A nanobody against a Paenibacillus acyl carrier protein

A glutamate in a loop of the acyl carrier protein from Paenibacillus sat at the heart of the modelled site, facing a tyrosine and an arginine of a 124-residue nanobody. All structures and binding outcomes described here came from prediction, and none was measured at the bench.

Target sequence: MSNTLLAEITAYIVKLTGEEGLEPSDHLFESGLLTSLDVLDMISHLENTYGVELTDEDVDIQQFGTIAGLYELVNQKSGERQRNVGV

Starting nanobody: QVQLVESGGGLVQAGDSLRLACAASGITDNIFYIGWFRQAPGKEREYIARIYWVRGSTYYADSVKGRYTISRDNAKNTAYLQMNSLKPEDTANYYCAAAGSLSRTISEEEYDYWGQGTQVTVSS

Predicted structure:
């Protein structure tokens, strides 16, 4: 139905790549749609938009290299942030 | 819980068009695709088309590309399959299915919820 997070991440990656037909499992770096030059922009975008903090371990090509992986990463980090906010 | 109900099947003549509907209820944020499959008598269930729900992007099996169109109505939580230029070979039981998987699978194993099917019979 309405999955706002997935819709927003999809729209961001479509805008970044110019590729309208992307599916969540499409490989973004191995296909050549994105390069290492895009990684800092992606990190900045996710942290600023969703209020999450990404570590070097989080920036893994298997997770960072698909819309599905980005969606799962933001969900994971948002859950960790919610637990930490209670401090 | 997710429930899918197909409708719009029937008996038509070769060359006719038919529009199937898949009404979905109980949809959660974890449903990412609605797809259509068909099963002709004596054959394995065959992938036809899928729609990536949050964006409305559509994808088709080669066997139906150009003749079938999948679409959605978000307000009604309904997917449609428009079938044009029907042939006797299109005779099958047609199923809609919903996937909680983010893979772009054409495999029925990736679909978690299934309707009971609607029969399409195309006479020559």

Numbering runs sequentially along each chain and follows no antibody scheme. The glutamate, target E23, accepted a hydrogen bond from binder Y33 and formed a salt bridge with binder R50. Nearby, binder F32, Y52, V54 and L102 covered a largely nonpolar patch made of target L6, A7, P24, A68 and Y71. Each step made substitutions in the nanobody and was compared with the parent, the best design up to that point.

The first step was D29F in CDR1, where the aspartate lay against target N3 and hydrogen-bonded to it through its own backbone. The calculation strongly disfavored the change. No reliable binding pose emerged, perhaps because a bulky, nonpolar ring fitted poorly beside the target's polar N-terminal segment.

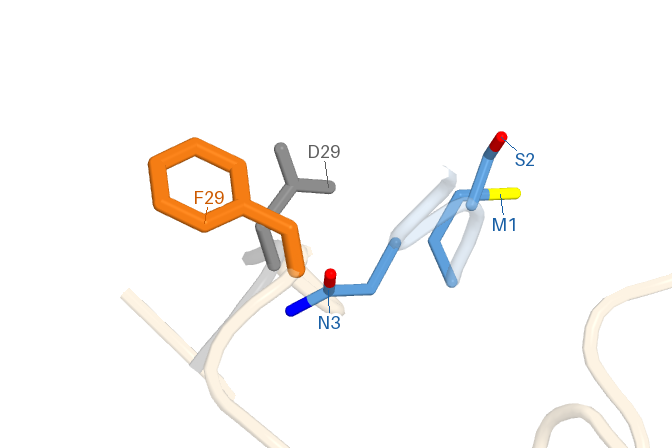
D29F overlaid on the parent's pose near target M1, S2 and N3, with the old side chain gray, the new one orange and target residues blue. Here and below, any dashes link polar atoms that lie close in one sampled model; the text follows the consensus of the predictions, so the two can differ.

R104S shortened a CDR3 arginine that only grazed target S25. It was disfavored, and the variant could not be placed on the target with confidence. Although the arginine made little direct contact, its positive charge may have complemented the acidic loop carrying target E23 and D26.

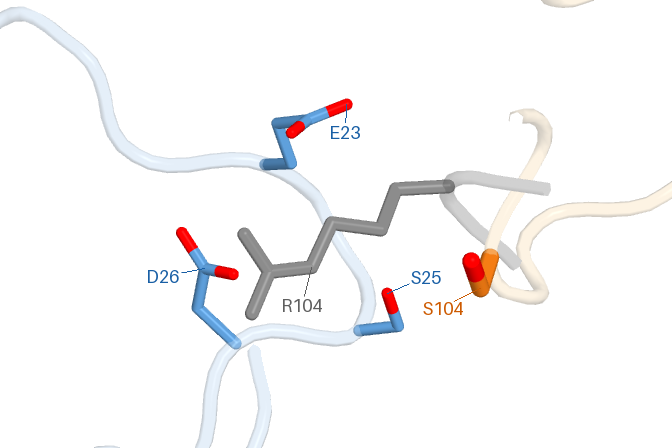
R104S beside target E23, S25 and D26.

In CDR2, R55N replaced an arginine that rested on target V14 and formed a salt bridge with target E20. The calculation favored this substitution, and the variant became the parent. The asparagine merely brushed target T10, and binder I27 and W53 lost their contacts with target M1. These losses did not explain the gain, though a compact, neutral side chain may have been easier to accommodate than a long, flexible one.

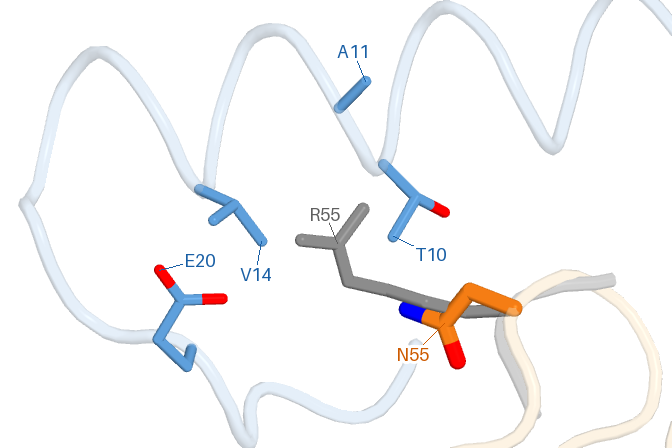
R55N with target T10, A11, V14 and E20.

Y52F removed the hydroxyl from a CDR2 tyrosine that packed against target L6, T10 and P24 and hydrogen-bonded to T10. This was disfavored by the calculation. The phenylalanine stayed on L6 and P24 but no longer engaged T10, suggesting that in this parent the hydroxyl helped tie the ring to the target helix.

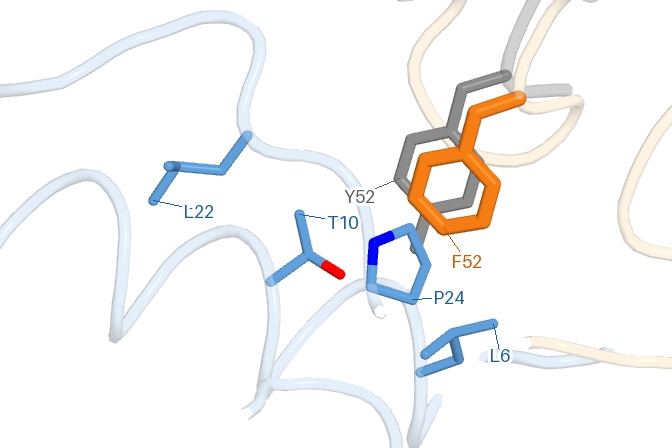
Y52F among target L6, T10, L22 and P24.

Next came S103Y in CDR3, at a serine in only faint contact with target S25. The variant was disfavored. The tyrosine did settle against S25, so closer contact alone was not enough, and the contacts offered no clear reason for the decline.

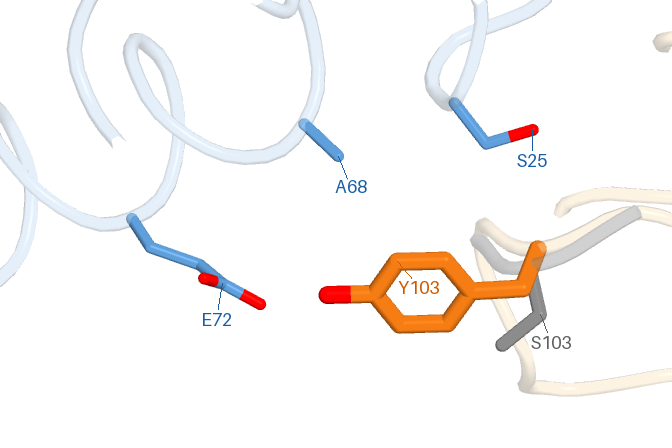
S103Y near target S25, A68 and E72.

Y33W exchanged the CDR1 tyrosine that hydrogen-bonded to target E23 for a tryptophan. The calculation disfavored it heavily and found no dependable pose. Tryptophan can also donate a hydrogen bond, but its donor sits at a different place on a larger ring, and probably could not meet the glutamate in the same way.

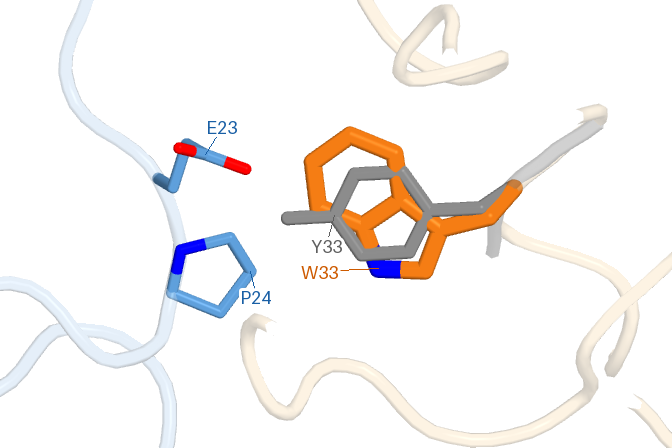
Y33W superimposed on the parent's pose, next to target E23 and P24.

N30D put a negative charge on a CDR1 position that had no persistent contact with the target. The calculation was indifferent, and the parent was retained. The aspartate likewise found no steady partner, as might be expected for a side chain of similar size outside the interface.

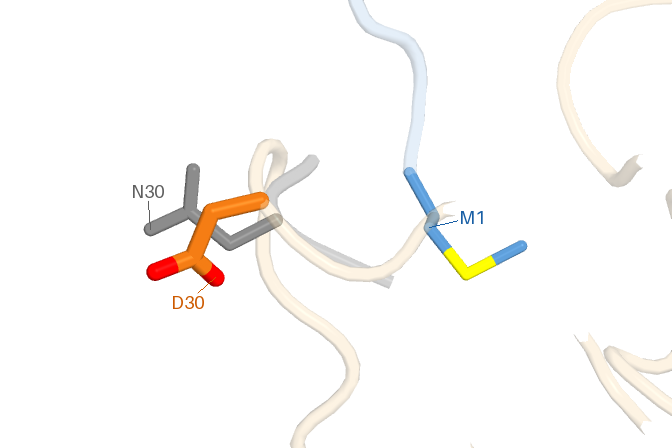
N30D with target M1.

The following step combined N30D/S103Y, changing both the non-contacting asparagine and the serine that skimmed target S25. The pair was disfavored. Binder D30 remained unengaged, while Y103 lay against target S25, A68 and E72 and hydrogen-bonded to E72. Since N30D alone had been neutral and S103Y alone disfavored, the tyrosine was the likely cause, despite its new contacts.

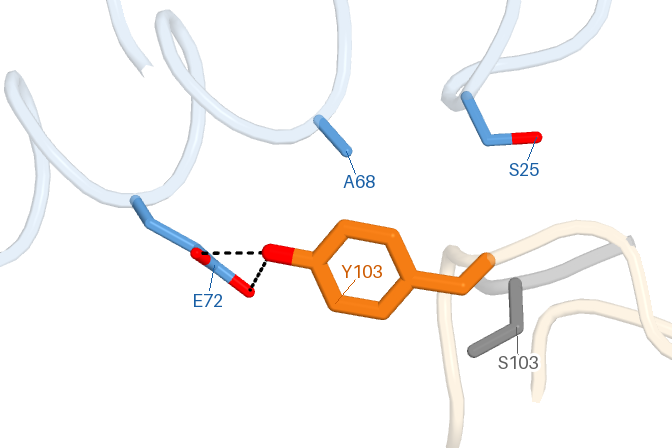
S103Y, from the N30D/S103Y variant, with target S25, A68 and E72.

R104K changed the CDR3 arginine, whose backbone in this parent hydrogen-bonded to target S25. The substitution was favored by the calculation and was carried forward along with R55N. The lysine kept the backbone bond and added a salt bridge to target D26. Taken with the serine result, this suggested that the position benefited from a positive charge, and that lysine's smaller charged tip reached D26 more readily than arginine's broad one.

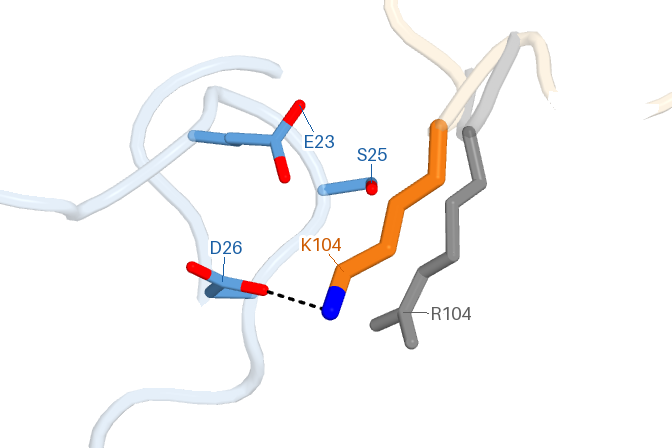
R104K alongside target E23, S25 and D26.

N30D was then made in the new parent, where the asparagine still had no regular partner on the target. It was neither favored nor disfavored and was not kept. The aspartate again stayed clear of the interface, which probably left its charge with little influence.

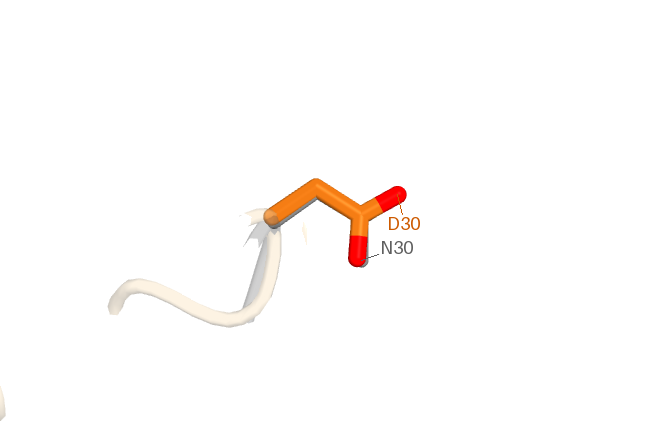
N30D, with no target residue near enough to be drawn.

N30D/Y52F joined that substitution to a change in the tyrosine that sat on target L6 and P24 and hydrogen-bonded to T10. The calculation disfavored the combination. Binder D30 made no lasting contact, and F52 preserved the packing without the hydrogen bond. With N30D neutral by itself in this same parent, the missing hydroxyl was the more plausible explanation.

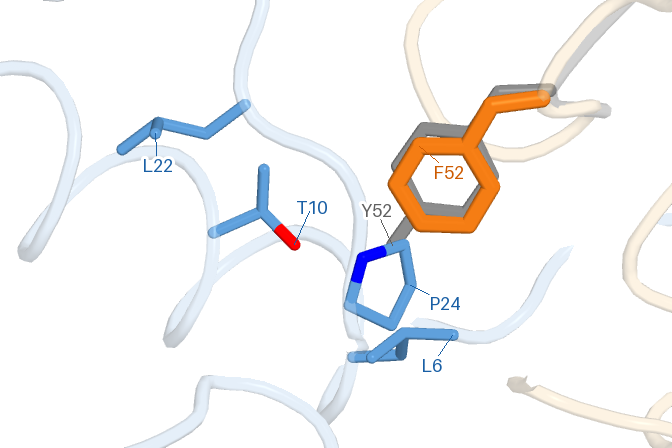
Y52F, from the N30D/Y52F variant, with target L6, T10, L22 and P24.

F32A/T105P altered a CDR1 phenylalanine that leaned on target L6 and a CDR3 threonine with no consistent target contact. Together they were favored, and both passed into the parent. The alanine hardly reached L6 and the proline stayed off the target, but contacts shifted elsewhere. Binder T28 now packed against target M1 and hydrogen-bonded to S2, including its backbone. Binder D29 stopped packing against target N3, and binder Y59 let go of target G21 and E23. Removing the ring may have let CDR1 resettle, and proline may have stiffened CDR3, but neither substitution was tested alone, so the credit could not be divided.

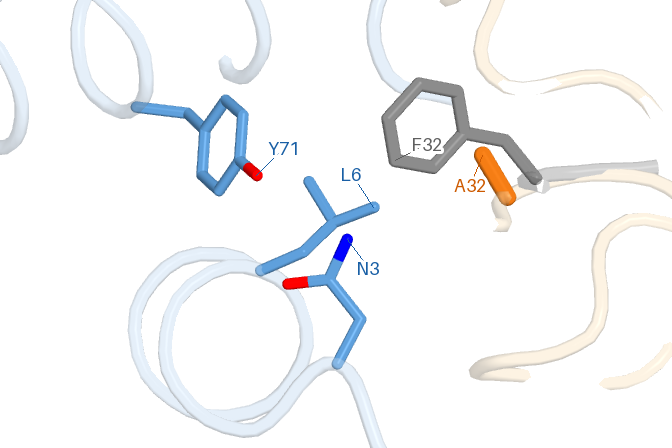
F32A, from the F32A/T105P variant, near target N3, L6 and Y71.

S103Y was revisited in this background, with the serine still just touching target S25. This time the calculation showed no real preference, and the serine stayed. The tyrosine packed against target S25 and A68 and hydrogen-bonded to E72. Much the same contacts had accompanied a disfavored result earlier, so they did not account for the difference, and they brought no predicted gain in either case.

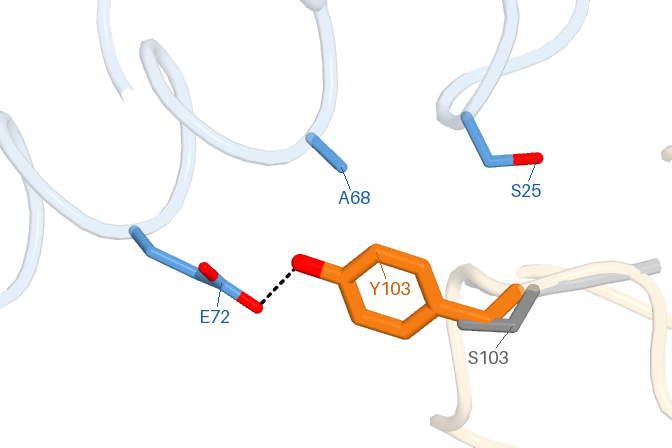
S103Y in the F32A/T105P background, with target S25, A68 and E72.

Y52R/S57R placed two arginines in CDR2. The tyrosine had lain against target L6, E23 and P24 while hydrogen-bonding to T10, and the serine had touched E23 and hydrogen-bonded to the backbone of target G21. The pair was strongly disfavored by the calculation, and no trustworthy pose remained. Acidic residues lay close by, but long, charged side chains probably suited neither the nonpolar patch nor the close approach to the loop backbone. Either substitution, or both, could have been responsible.

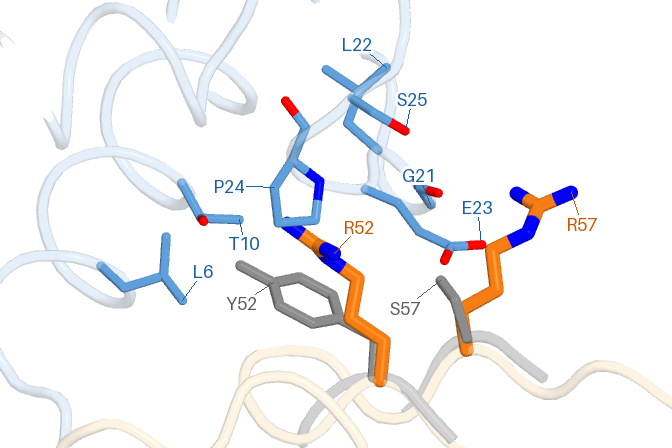
Y52R/S57R laid over the parent's pose, with target L6, T10 and G21 through S25.

Y52F was then tried alone on that same tyrosine, with its packing against target L6, E23 and P24 and its hydrogen bond to T10. The calculation rated it about level with the parent, which was kept. The phenylalanine preserved the packing and lost only the hydrogen bond. The hydroxyl appeared to matter less than in earlier parents, possibly because the ring now also rested on E23.

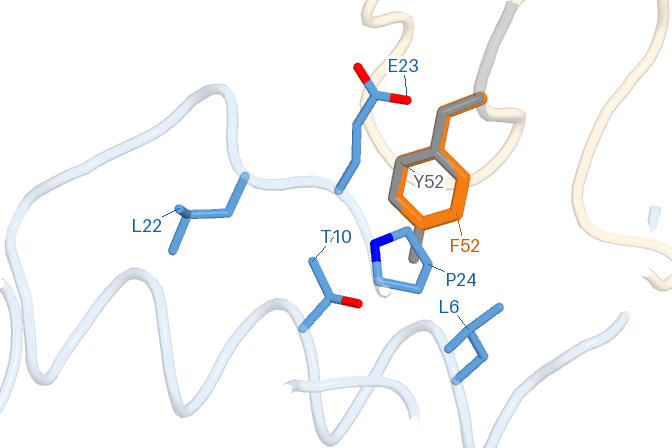
Y52F with target L6, T10, L22, E23 and P24.

Y33L put an aliphatic side chain in place of the tyrosine that hydrogen-bonded to target E23. It was sharply disfavored, leaving no convincing model of the complex. Leucine has no side-chain donor to offer a carboxylate. Together with the tryptophan result, this suggested that the position needed both the shape of tyrosine and its well-placed hydroxyl.

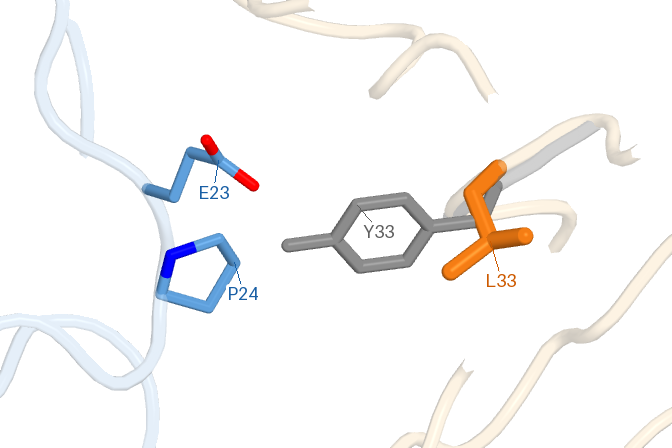
Y33L set onto the parent's pose, beside target E23 and P24.

The best design overall carried F32A/R55N/R104K/T105P. The calculation strongly favored it over the starting nanobody and gave it a confidently modelled interface.

Final nanobody: QVQLVESGGGLVQAGDSLRLACAASGITDNIAYIGWFRQAPGKEREYIARIYWVNGSTYYADSVKGRYTISRDNAKNTAYLQMNSLKPEDTANYYCAAAGSLSKPISEEEYDYWGQGTQVTVSS

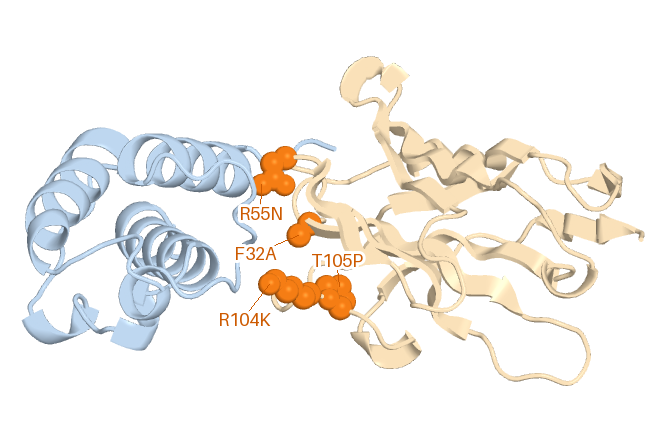
The whole final complex, with the target pale blue, the binder pale orange and the side chains that differ from the start as orange spheres.

For this target, the predictions favored a binder that met the acidic loop with precisely placed partners. Target E23 was held by the hydroxyl of binder Y33 and the charge of R50, although R50 was never varied. Target D26 paired with a lysine at binder position 104, which was preferred to arginine, itself preferred to serine. Small polar side chains suited the loop's backbone: in the final model, binder N55 hydrogen-bonded to the main chain of target E20 and L22, and binder S57 to that of G21.

Beside the loop, the predictions favored an aromatic ring at binder position 52 over target L6 and P24, with tyrosine the safer choice because its bond to T10 seemed to count in some backgrounds. Binder V54 and L102, both untested, supplied nonpolar cover across target L6, A7, T10, P24, A68 and Y71. At the target's N-terminus, binder T28 and the backbone of D29 hydrogen-bonded to S2 and N3, while target M1 nestled among binder A24, T28, I31, I34 and W53. Alanine at binder position 32 and proline at 105 were supported only as a pair.

The predictions argued against replacing binder Y33 with tryptophan or leucine, putting a bulky ring at 29, removing the charge at 104, or installing arginines at 52 and 57 together. Tyrosine at 103 was neutral at best, and aspartate at 30 made no difference. Extra contacts or extra positive charge did not by themselves improve predicted binding, which seemed to depend on how well each side chain fitted its part of the surface.